Interviewer: What is the target here?

Designer: A DUF5714 domain-containing protein, or possibly one domain of it. The binder is a 74-residue minibinder. Structures and outcomes alike come from a computer model's predictions; no assay has tested any of them.

Interviewer: And the site?

Designer: Mostly helix surface: a greasy patch rich in leucine, edged by arginines and lysines, with a few acidic residues. Beside it runs a short, basic strand. The binder is built largely of strands, and its first one pairs with that target strand through backbone hydrogen bonds.

Interviewer: These are the starting sequences.
Target: MHGPEHHFLVPALLLTSYSLVTGEREALGGRLKRARERAAMVRGGSCGTHGACRAAIGTGIFVSIITGSTPLSWREWMLSNLMTGRSLHEVALAGGPRCCKRNTYIAILAAVSFVKEEWGIPIPVRRKLACEFSDLNRECRLAECPFYPGGDGGHQDA
Starting design: AISKIIIEDKSSYNPKTNEIIPDVKLTSPDFSVYFKATKKGTKLYFDDGSSIEVGTDEANRSYIKKNGKKYYLP
The first substitution is G41P. What does G41 do?

Designer: G41 sits in a binder loop, making only light contact with target E5 and R36. G41P is predicted to destabilize the complex severely, so the incumbent stays. The model finds no dependable placement for P41. Proline is bulkier and more rigid than glycine, which this loop may not accommodate.

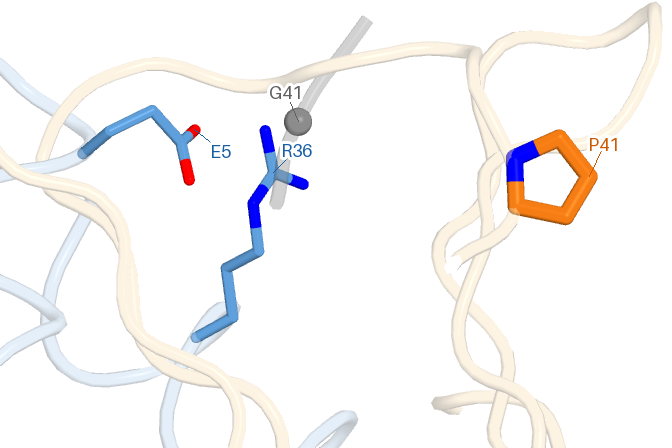
Binder G41P near target E5 and R36, with the variant laid onto the earlier design's pose; the old side chain is gray, the new one orange and the target's residues blue. Throughout, dashed lines are the polar contacts of just the one model drawn; the text follows the consensus of the predictions, so the two can differ.

Interviewer: Next, four together: I2V + E19S + F35Q + S62L. What do the old residues touch?

Designer: I2, in a loop, rests against target P122 and P124. E19, on strand 3, meets target H2. F35, on strand 5, fills a greasy area formed by target A12, L13 and T16. S62, on strand 8, lies against target K33 and hydrogen-bonds to target E37. Predicted affinity drops sharply, and the incumbent stands. None of the four new side chains is placed with confidence. Polar glutamine in a greasy area is a plausible contributor, but the group can't be untangled.

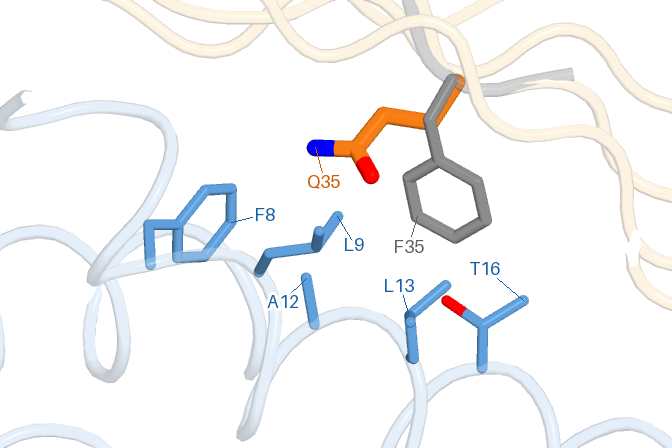
Binder F35Q, laid onto the earlier design's pose, with target F8, L9, A12, L13 and T16.

Interviewer: Then S12F + N18Y + F35V + F46Y?

Designer: S12 on strand 2 only grazes target F133, and N18 on strand 3 only grazes target H2. F35 covers target A12, L13 and T16, while F46 on strand 6 sits on target L28. This design, too, is predicted to destabilize the complex by a wide margin, and nothing is carried forward. All four new residues lack a reliable position. F35V shortens a greasy side chain and F46Y adds a polar hydroxyl; either might hurt, but neither is isolated.

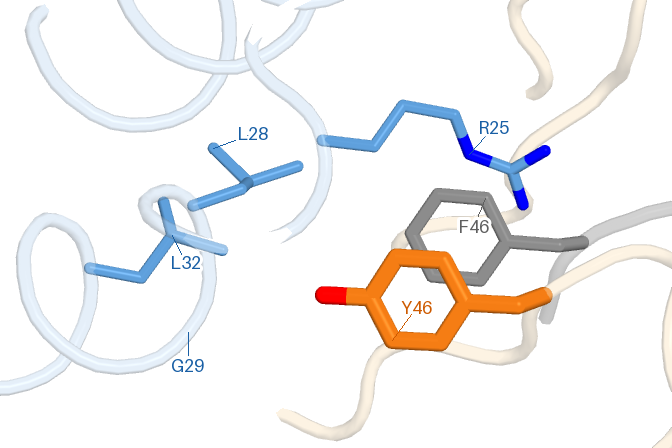
Binder F46Y with target R25, L28, G29 and L32.

Interviewer: What about F35I alone?

Designer: The same phenylalanine, over target A12, L13 and T16, becomes a smaller greasy residue. Predicted affinity is essentially unchanged, so the incumbent is kept. I35 touches target L13 and T16 only lightly, but binder E19 gains contact with target P4, and binder L44 with target T16. Those gains may offset the loss, since the position stays nonpolar.

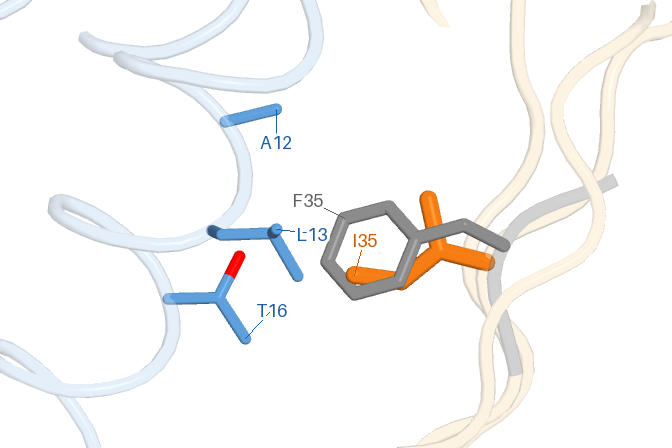
Binder F35I with target A12, L13 and T16.

Interviewer: V24T is a near match in size. What is V24 touching?

Designer: Target L9 and L13, from strand 4. The substitution is predicted to destabilize the complex strongly, and it is dropped. T24 keeps target L13 but loses L9. Elsewhere, binder D9 no longer packs against target Y105, nor I52 against target G29. The likely reason is polarity: threonine puts a hydroxyl where the target offers leucines.

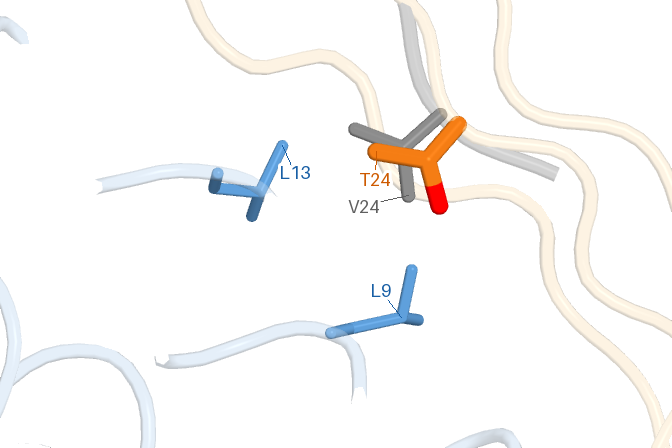
Binder V24T with target L9 and L13.

Interviewer: On the same strand, L26A?

Designer: L26 reaches target L13 and T16. Cutting it to alanine brings a large predicted loss of affinity, and the incumbent remains. The model can't settle A26 against the target. Alanine is probably too short to fill the space leucine occupies.

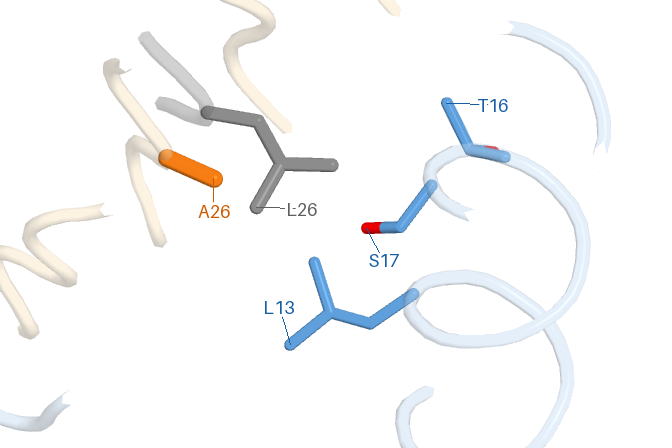
Binder L26A with target L13, T16 and S17.

Interviewer: F46W, on its own?

Designer: F46 lies on target L28. The complex is predicted to be about as stable as before, so the substitution isn't adopted. W46 keeps target L28 and adds R25, to which binder S50 now hydrogen-bonds as well; binder V33 loses target T16. A larger aromatic ring seems to fit, with gains and losses roughly balancing.

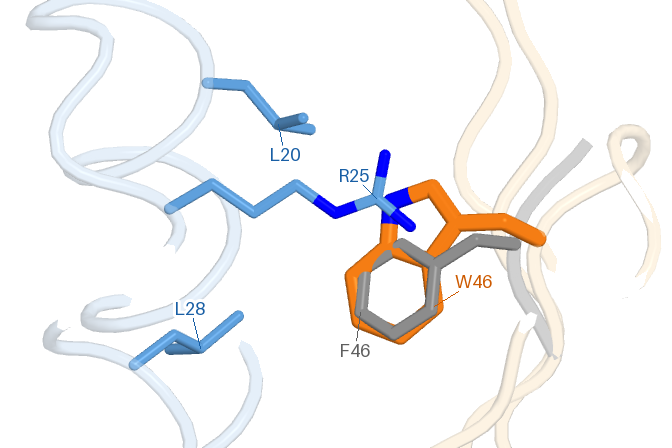
Binder F46W with target L20, R25 and L28.

Interviewer: Another group: N18K + F31I + D48L + S62T.

Designer: N18 brushes target H2. F31 on strand 5 packs against target L20. D48, in a loop, lies near target R25, and S62 contacts target K33 and E37, with a hydrogen bond to E37. Predicted affinity falls a long way, leaving the incumbent in place. No new side chain gets a trustworthy position. D48L removes a negative charge near a target arginine, which could matter, though the blame can't be assigned.

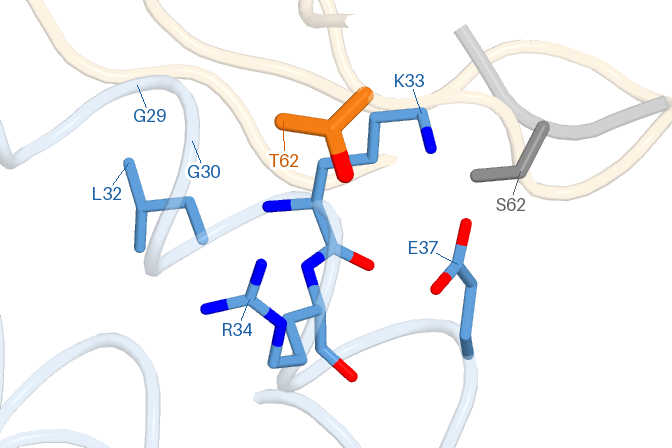
Binder S62T, laid onto the earlier design's pose, with target G29, G30, L32, K33, R34 and E37.

Interviewer: And S11T + Y13V + F46E + I64D?

Designer: S11, in a loop, packs on target F133; Y13 on strand 2 meets target M1 and L136. F46 covers target L28, and I64 on strand 8 covers target G29 and K33. The model expects a much weaker complex, so all four are discarded. Again, it places none of them confidently. Two greasy side chains become acidic, a probable cost against target L28 at least, but the effects remain mixed.

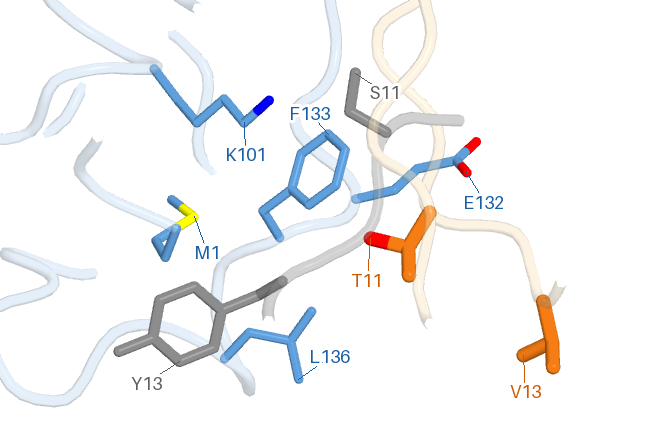
Binder S11T and Y13V with target M1, K101, E132, F133 and L136.

Interviewer: S32T. Does S32 touch anything?

Designer: Nothing steadily; it is on strand 5, away from the target. Even so, S32T is predicted to stabilize the complex, and it becomes part of the incumbent. T32 makes no steady target contact either, so the interface doesn't explain the gain. Threonine generally suits strands, so a benefit to the binder's own fold is possible.

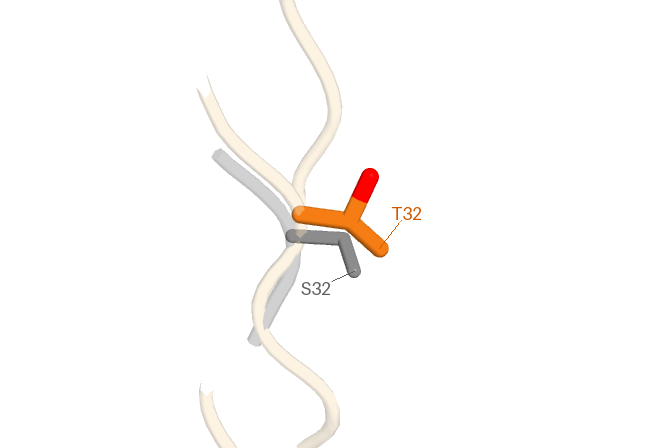
Binder S32T, with no target residue close enough to be drawn.

Interviewer: With T32 in place, I2P?

Designer: I2 packs on target P122 and P124. Predicted affinity barely moves, and I2 stays. P2 touches the same two prolines. Both side chains are nonpolar, which may be why the swap is neutral.

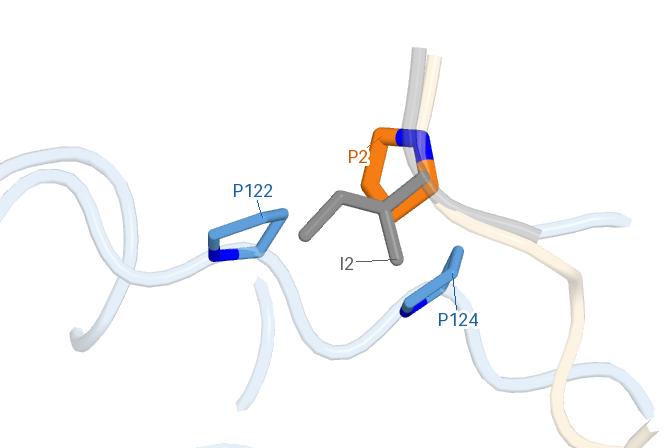
Binder I2P with target P122 and P124.

Interviewer: S12Y?

Designer: S12 only skims target F133. This substitution leaves predicted stability about level, and it isn't kept. Y12 finds no steady target contact, and neighbouring Y13 loses target L136. The added aromatic ring apparently finds nothing on the target to work with.

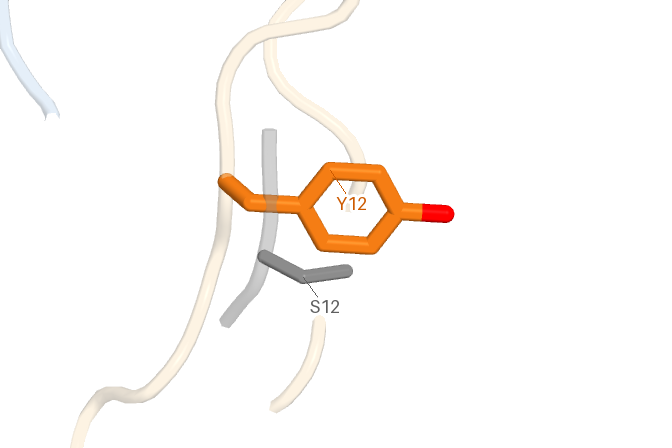
Binder S12Y, with no target residue close enough to be drawn.

Interviewer: Back to position 26, with L26M.

Designer: L26 still packs on target L13 and T16. Predicted affinity increases, and M26 joins T32 in the incumbent. M26 holds target L13 and trades T16 for S17, while binder I5 gains target I123. There are losses too: the salt bridge from binder E8 to target K128, I20's contact with target M1 and S62's with target K33. Methionine is nonpolar, long and flexible, which may suit this spot.

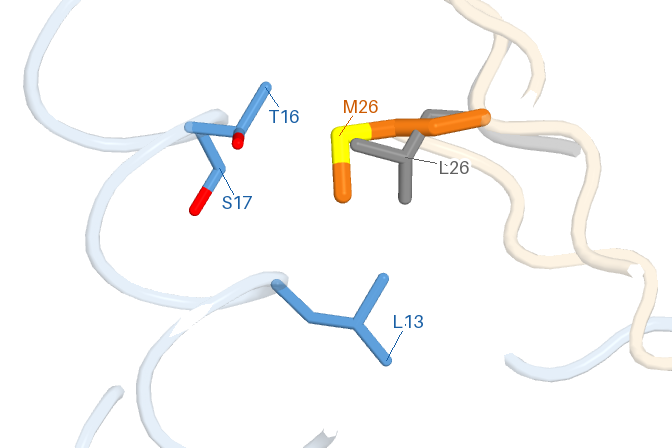
Binder L26M with target L13, T16 and S17.

Interviewer: L44F, then. What is L44 next to?

Designer: Target L32, from strand 6. L44F is predicted to destabilize the complex strongly, so L44 is retained. Yet F44 touches more of the target: F8, A12 and L32. Binder M26 also gains target T16, and F35 swaps target T16 for L9. Against that, binder I7 loses target Y105, and G55 loses its backbone hydrogen bond to target R36. The bulkier ring may disturb its surroundings, but the contacts don't account for so large a drop.

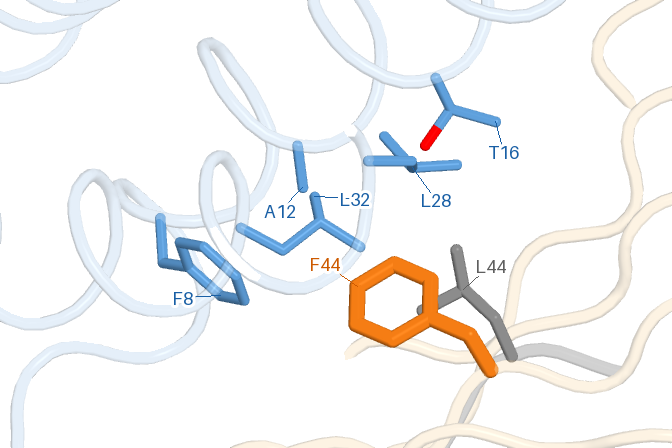
Binder L44F with target F8, A12, T16, L28 and L32.

Interviewer: Now L44F in company: I2P + K4P + L44F + I64Y.

Designer: In the incumbent, I2 packs on target P124, and K4, in the same loop, sits near target R126, like charge facing like. L44 packs on target L32, and I64 on target G29 and K33. Together, the four are predicted to stabilize the complex, and all are carried forward. P2 covers target P122 and P124, P4 packs on target R126, and F44 again meets target F8, A12 and L32. Y64 adds target G30 to G29 and K33. Binder I7 gains target L13 and I20 gains C100, while I5 loses I123 and F35 loses T16. Removing the charge clash at position 4 may help, but the credit is shared: L44F alone looks harmful, and I2P alone was neutral in an earlier incumbent.

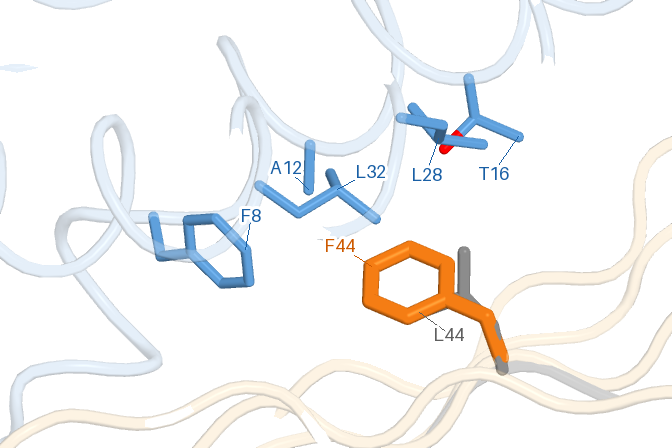
Binder L44F with target F8, A12, T16, L28 and L32.

Interviewer: And P22I, on top of those?

Designer: P22, in a loop, packs on target E5. Predicted affinity decreases greatly, and P22 stays. I22 has no dependable placement. Isoleucine lacks proline's rigidity, which may matter in this loop, though the contacts say little.

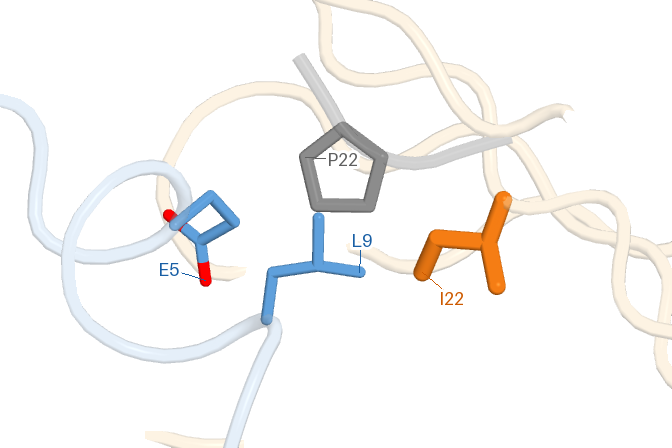
Binder P22I, laid onto the earlier design's pose, with target E5 and L9.

Interviewer: So which design ends up best?

Designer: The one carrying I2P + K4P + L26M + S32T + L44F + I64Y, predicted to bind far more strongly than the start.
Final design: APSPIIIEDKSSYNPKTNEIIPDVKMTSPDFTVYFKATKKGTKFYFDDGSSIEVGTDEANRSYYKKNGKKYYLP

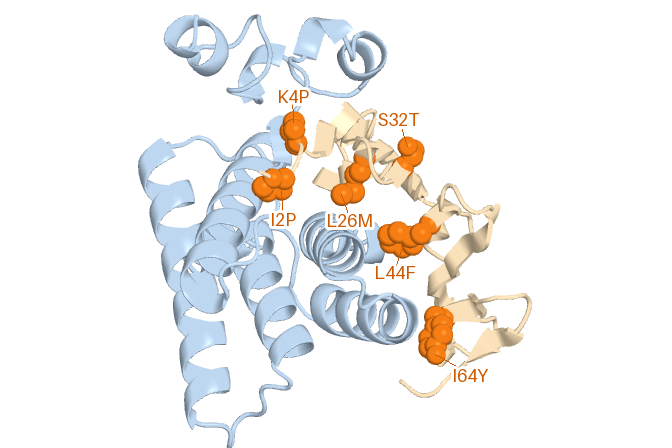
The whole final complex, target pale blue and binder pale orange, with the side chains that differ from the start as orange spheres.

Interviewer: What does this target want from a binder?

Designer: The predictions favor greasy side chains over the leucine-rich helices. Position 24 wants a nonpolar residue such as valine, not threonine. Position 26 wants length: methionine over leucine, and not alanine. Position 35 accepts phenylalanine or isoleucine; valine and glutamine appear only in losing groups, so their own effects are unknown. Position 46 takes phenylalanine or tryptophan, with tyrosine and glutamate similarly unresolved.

Interviewer: And around that patch?

Designer: Strand 1 pairs backbone to backbone with target P124, R126 and K128, and binder D9 forms a salt bridge with target K101. Neither feature is tested by substitution, but both persist in the final design. Acidic D48 matches target R25, and basic K66 matches target E26. Near the target's basic strand, proline at positions 2 and 4 works within the winning group, as does tyrosine at 64. Phenylalanine at 44 depends on context, so it is best not moved alone.

Interviewer: What should a designer avoid?

Designer: On these predictions, polar groups facing the leucines, shortened side chains at position 26, and changes to the loop residues G41 and P22. Extra contacts alone are no guarantee, as L44F shows, and S32T is a reminder that a residue off the interface can matter too.